Engineer: The site on this bacterial four helix bundle protein mixes aromatic and small hydrophobic side chains with arginine, lysine and serine. How does a minibinder cover the greasy parts while accommodating their charged and polar neighbours?

The target sequence is: MFKFTQLRAWQNARKFAVEVYRLTSEFPSDERYGLTAQIRRSSVSVSANIAEGFSRQGAKEKAQFYSIALGSLTETLSHAYIANDLGFLPSDRLQLLEEKVTDIHKMTNGLIKSAKGRTS

The starting binder, 78 residues long, is: SMSFRELMVQVVKYALEKDKKEFREFLKKVAEEDEEQRENAEFLLEMLKYDASFEDLIKVFGLTEEEVKELEKEVEKQ

Predicted structure:
Amino acid sequence: MFKFTQLRAWQNARKFAVEVYRLTSEFPSDERYGLTAQIRRSSVSVSANIAEGFSRQGAKEKAQFYSIALGSLTETLSHAYIANDLGFLPSDRLQLLEEKVTDIHKMTNGLIKSAKGRTS
Amino acid sequence: SMSFRELMVQVVKYALEKDKKEFREFLKKVAEEDEEQRENAEFLLEMLKYDASFEDLIKVFGLTEEEVKELEKEVEKQ
Repeated sequence: MFKFTQLRAWQNARKFAVEVYRLTSEFPSDERYGLTAQIRRSSVSVSANIAEGFSRQGAKEKAQFYSIALGSLTETLSHAYIANDLGFLPSDRLQLLEEKVTDIHKMTNGLIKSAKGRTS
Repeated sequence: SMSFRELMVQVVKYALEKDKKEFREFLKKVAEEDEEQRENAEFLLEMLKYDASFEDLIKVFGLTEEEVKELEKEVEKQ
């Protein structure tokens, strides 16, 4: 039962993770267990928590997991700003990530609103 | 053609065997021969291109620890 694969938020979060992996492959090897690992970990957590929220039954529990996904999304962007400050990530690539973060953030907030509406 | 669940069984199988080379070859065949799972296979191949771990490959698809354990049991029965 893997119906979360039909969610636009999940599909976009999955693609976002691939983009993070692609961009961080160009980071210095010294960051393999540092910034590279941290940003990659937070990026895959976005899709993981969207899937978890979808699979939960209660509205409050759904909203909690979706909120964790938003936190992971913000963490990923924060790491990307640090990478840009350090010269690892060009500003045009940072802008691309910002656009994807904005889109996924809107979709995930939509899921939170939908879950809360079910409790009326 | 293979279901999404059957593909996840294979991901867990190759993760237990720690065999990225054979997993990559398996995914290439899926991408060439299986219309329903081609996008998923191509996605996994791209993640592997950038040195993703099996843990990350499983996690990005949103599998819970309980679902992974269930799939591991299915693999071990074979």

Analyst: Individual edits show what each part of that surface prefers. All structures and binding changes here are computed, and none is confirmed by measurement.

Engineer: Is it correct to say that D56I, in the binder's fourth helix, outperforms the starting design?

Analyst: Incorrect; predicted binding is on par. D56 hydrogen-bonds to target Y21, whereas isoleucine rests against target V44. Binder F4 gains contact with the target's own F4, but binder Y50, K59 and V60 each lose some contact. Gains and losses may cancel, and the starting design stays.

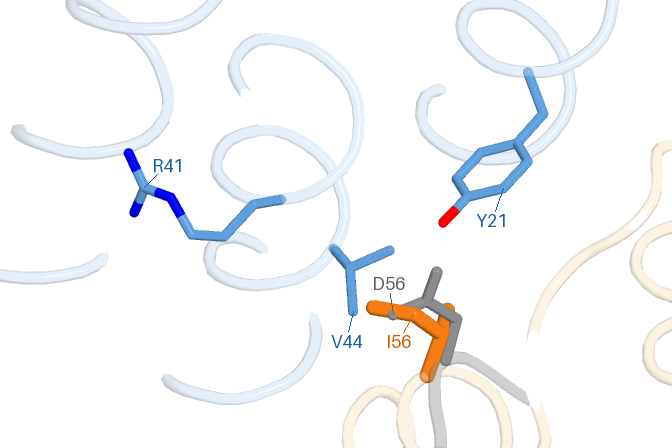
D56I is shown near target Y21, R41 and V44, with the old side chain gray, the new one orange and target residues blue. Here and below, any dashes link polar atoms that lie close in one sampled model; only those that persist from model to model count as bonds in the text.

Engineer: Would Y50E, in the third helix, help or hurt?

Analyst: Hurt, badly, in the prediction. Y50 lies against target Y21, R22 and S25 and makes a backbone hydrogen bond with target R40. With glutamate, no reliable bound arrangement emerges. Despite the nearby arginines, a negative charge apparently cannot replace the ring's broad surface.

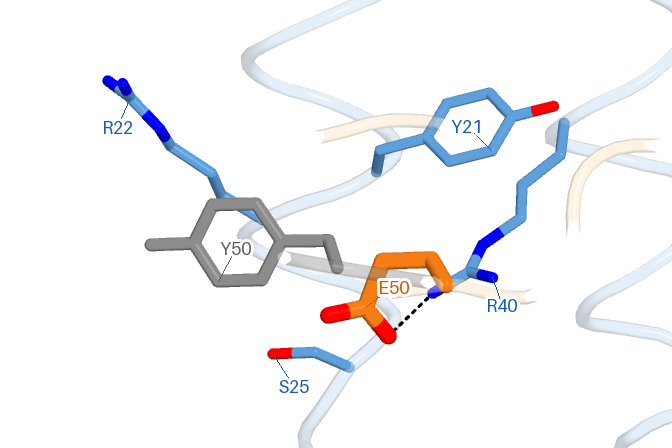
Y50E is shown with target Y21, R22, S25 and R40.

Engineer: Does K59A, in the fourth helix, compromise binding?

Analyst: Yes, it is predicted to. Lysine lies across target V44 and A48 and hydrogen-bonds to target S45. Alanine has neither the long carbon chain nor the polar tip, which may be why its placement on the target becomes uncertain.

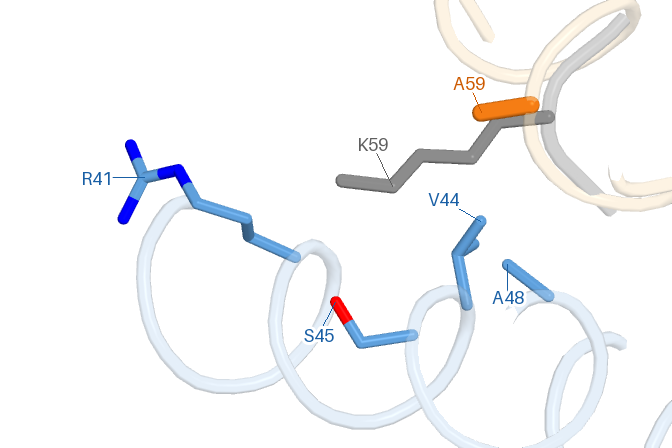
K59A is shown with target R41, V44, S45 and A48.

Engineer: True or false: E55A, in the same helix, would favor binding.

Analyst: False; predicted binding is essentially unaffected. Neither glutamate nor alanine keeps a consistent contact with the target, so there seems little to lose. E55 stays.

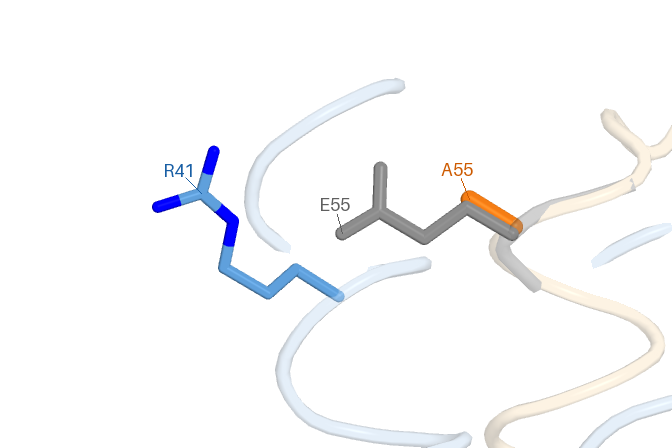
E55A is shown with target R41.

Engineer: With K49N, in the third helix, is binding tightened or loosened?

Analyst: Seemingly neither, as modelled. Lysine has no lasting hold on the target here, and the shorter, neutral asparagine finds none. The edit is not kept.

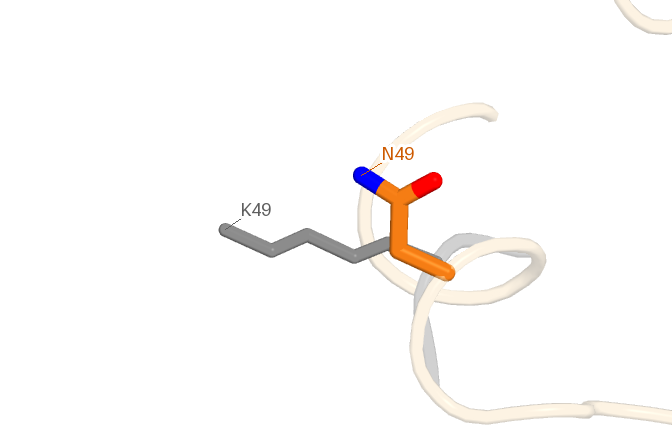
K49N is shown with no target residue close enough to draw.

Engineer: Which direction does binding move with D51M, in the loop after that helix?

Analyst: Downward, in the prediction. D51 has no stable target contact, yet the methionine design lacks a dependable binding pose. The contacts don't explain this. Aspartate often stabilizes turns, so an effect on the binder's own shape is possible.

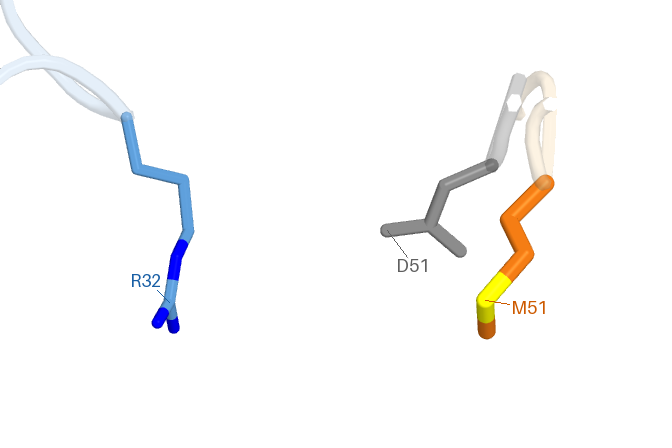
D51M is shown with target R32.

Engineer: Is it correct to say that F61Q, in the fourth helix, outperforms the starting design?

Analyst: Correct; it is predicted to do so by a wide margin. Phenylalanine sits against target W10. Glutamine instead has a backbone hydrogen bond with W10 and a hydrogen bond to target R14. A flexible, polar side chain may suit this spot beside an arginine better than a rigid ring. This becomes the best design so far, and later edits build on it.

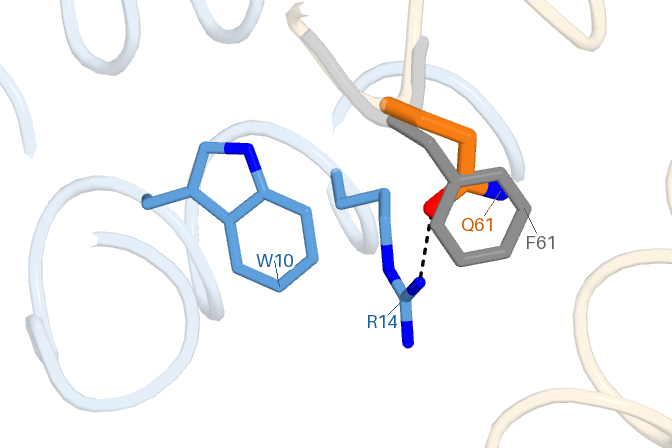
F61Q is shown with target W10 and R14.

Engineer: Would R5E, in the first helix, help or hurt?

Analyst: Neither, really, according to the model. Arginine and glutamate both lean on target F2. Since reversing the charge matters so little, the contact probably relies on the carbon portion of the side chain. R5 stays.

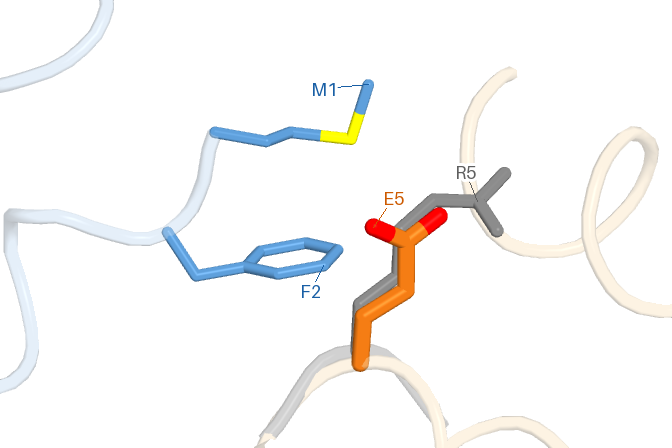
R5E is shown with target M1 and F2.

Engineer: Does V60K, in the fourth helix, compromise binding relative to the best design so far?

Analyst: Yes, predicted binding suffers severely. In that design, V60 nestles against target V44 and has a backbone hydrogen bond with target S47. The lysine version cannot be placed with confidence. A long, positive side chain is probably hard to fit into this hydrophobic spot, particularly with target R14 nearby.

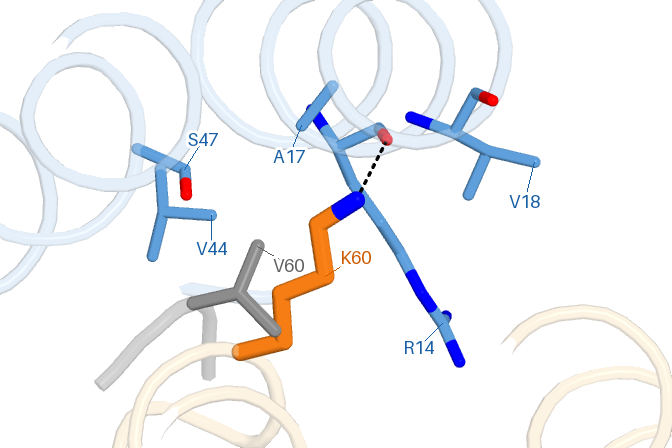
V60K is shown with target R14, A17, V18, V44 and S47.

Engineer: True or false: N40L, in the third helix, would favor binding.

Analyst: False; it is expected to disfavor binding strongly. Asparagine hydrogen-bonds to target R14, while leucine only grazes it. The salt bridge between binder E46 and target R22 also disappears. Leucine is similar in size but cannot accept a hydrogen bond, suggesting that polarity matters here.

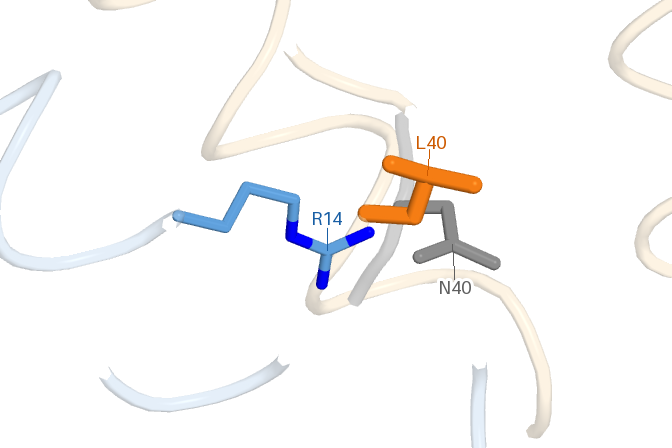
N40L is shown with target R14.

Engineer: With G62L, in the loop after the fourth helix, is binding tightened or loosened?

Analyst: Loosened a great deal, by the look of the prediction. Glycine just brushes target F4, W10, S47, A48 and A51, and leucine leaves no convincing complex. There may be no room for a side chain, or the loop may need a backbone bend that glycine adopts most easily.

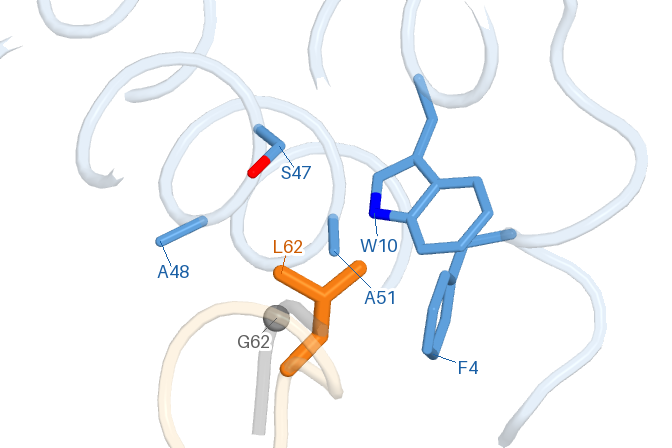
G62L is shown with target F4, W10, S47, A48 and A51.

Engineer: Which direction does binding move with M47L, in the third helix?

Analyst: Downward, as computed. Both residues press against target V18 and Y21, so the contacts alone don't account for it. Unbranched, flexible methionine may follow that surface more closely than branched leucine.

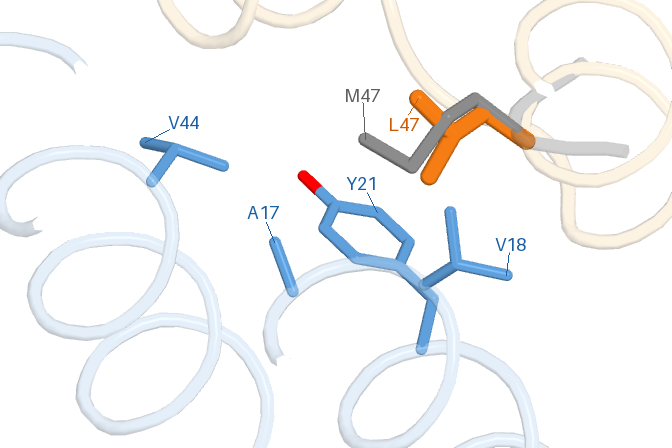
M47L is shown with target A17, V18, Y21 and V44.

Engineer: Is it correct to say that E46P, one position earlier, outperforms the best design so far?

Analyst: Incorrect; it is predicted to underperform. Glutamate touches target V18 and forms a salt bridge with target R22. Proline keeps only the V18 contact. It also lacks the backbone NH that a helix uses, so lost charge and helix strain could both contribute.

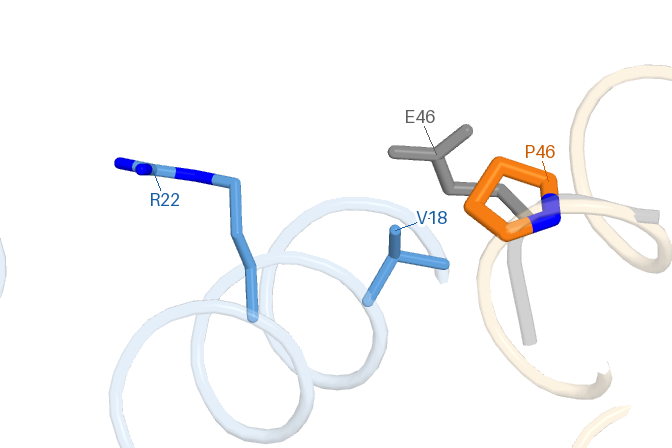
E46P is shown with target V18 and R22.

Engineer: Would F43W, also in the third helix, help or hurt?

Analyst: Hurt, and the predicted loss is large. Phenylalanine lies against target R14 and V18. Tryptophan keeps those neighbours and reaches target K15 too, so touching more does not guarantee a gain. The bigger ring may crowd this charged patch.

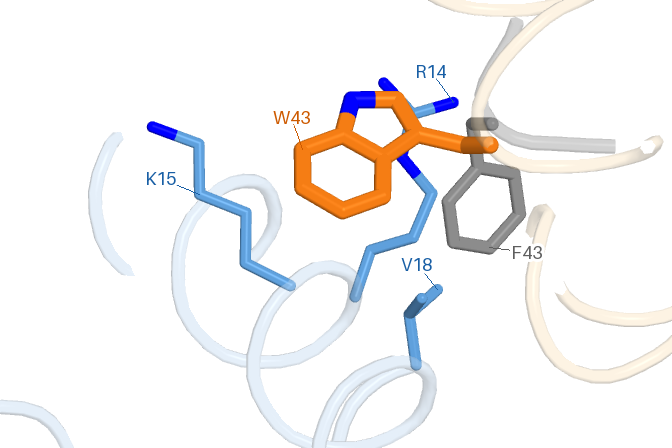
F43W is shown with target R14, K15 and V18.

Engineer: Does F43D compromise binding?

Analyst: No, it's a large predicted improvement. Aspartate still touches target V18, and salt bridges to target R14 and K15 replace the ring's contact with R14. Binder E39 also pairs with K15, binder N40 settles against R14, and binder F4 meets target F4, although binder Q61 gives up its hydrogen bond to R14. Together with the tryptophan result, this suggests that the patch wants a compact negative charge more than aromatic bulk. The best design so far is now F61Q+F43D.

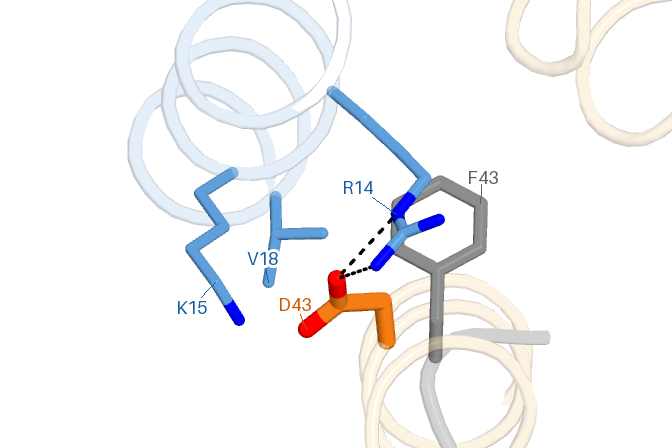
F43D is shown with target R14, K15 and V18.

Engineer: True or false: adding D56V, in the fourth helix, would favor binding.

Analyst: False; modelled binding hardly changes. D56 now touches target V44 as well as hydrogen-bonding to target Y21, while valine simply rests on Y21. Binder K59 loses its hold on target S45, and binder Q61 its backbone bond with target W10. As with isoleucine, hydrophobic contact may make up for lost polar bonds. D56 stays.

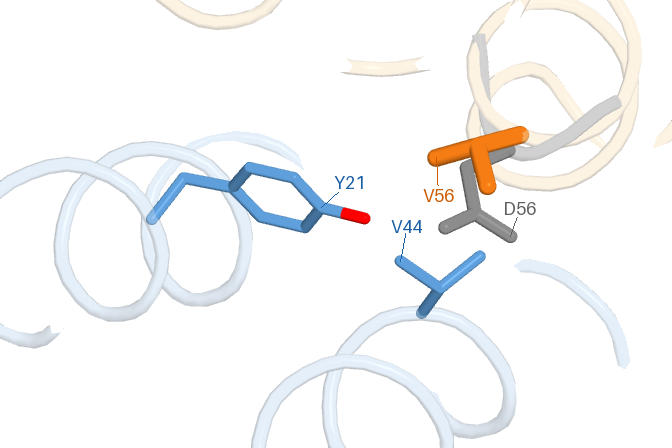
D56V is shown with target Y21 and V44.

Engineer: With T64H, in the loop after that helix, is binding tightened or loosened?

Analyst: Seemingly neither, in the prediction. Threonine scarcely reaches target E52, and the larger histidine makes fuller contact with it. However, the backbone bond between binder Q61 and target W10 is lost, perhaps offsetting that. T64 stays.

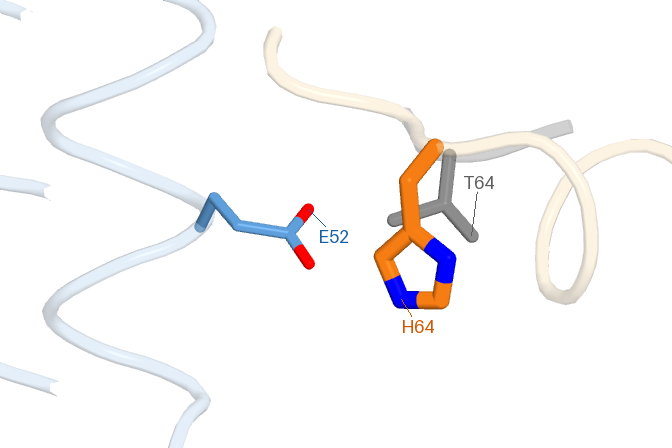
T64H is shown with target E52.

Engineer: Which direction does binding move with R5H, in the first helix?

Analyst: Nowhere; the prediction stays flat. Histidine lies against target F2, as arginine does and as glutamate can. The position appears tolerant of both shape and charge, and the edit is not kept.

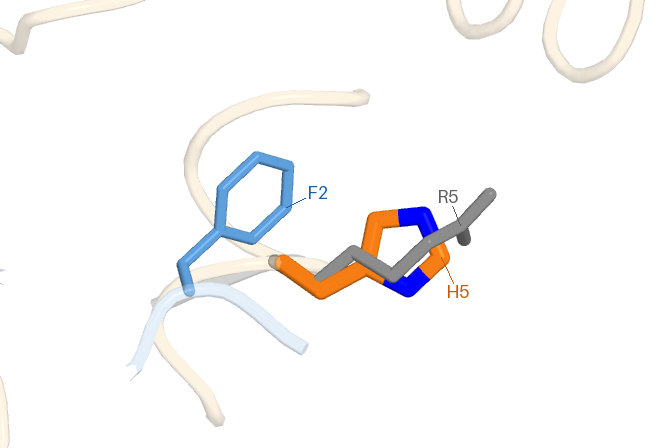
R5H is shown with target F2.

Engineer: Which design comes out best overall?

Analyst: F61Q+F43D, which has a confidently modelled interface and is predicted to bind far better than the start.

Its sequence is: SMSFRELMVQVVKYALEKDKKEFREFLKKVAEEDEEQRENAEDLLEMLKYDASFEDLIKVQGLTEEEVKELEKEVEKQ

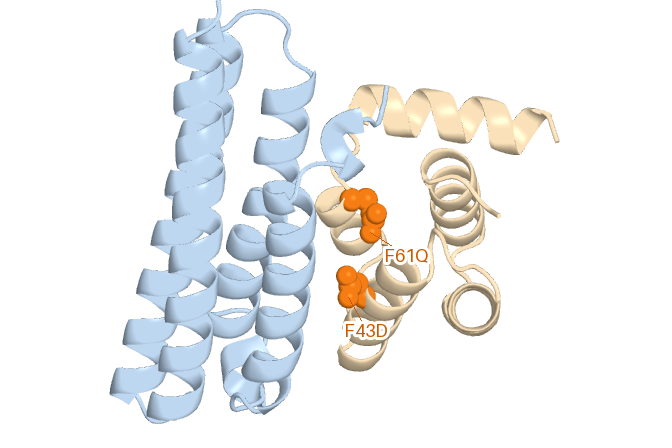
The whole final complex is shown with the target pale blue, the binder pale orange and the changed side chains, from F61Q+F43D, as orange spheres.

Engineer: So what does this target want from a binder?

Analyst: The predictions favor an interface carried mainly by the binder's third and fourth helices, with polar and acidic groups facing the target's positive charges. Binder D43 pairs with target R14 and K15, supported by binder E39 and a polar N40, while binder E46 pairs with target R22. At binder position 61, beside target W10 and R14, glutamine is preferred to phenylalanine.

Over target V18, Y21 and V44, they favor well-fitted nonpolar surface from the binder: flexible M47, aromatic Y50, compact V60 and the long chain of K59, which also hydrogen-bonds to target S45. Binder F4 and L63 cover the target's N-terminal region, though neither is varied here. Binder positions 5, 49, 55, 56 and 64 tolerate the replacements tried, without a clear gain.

They argue against aromatic bulk at binder position 43, leucine at 40 or 47, proline at 46, glutamate at 50, alanine at 59 and lysine at 60. They also favor keeping the binder's loop residues D51 and G62, whose replacement is costly even though they make little direct contact with the target.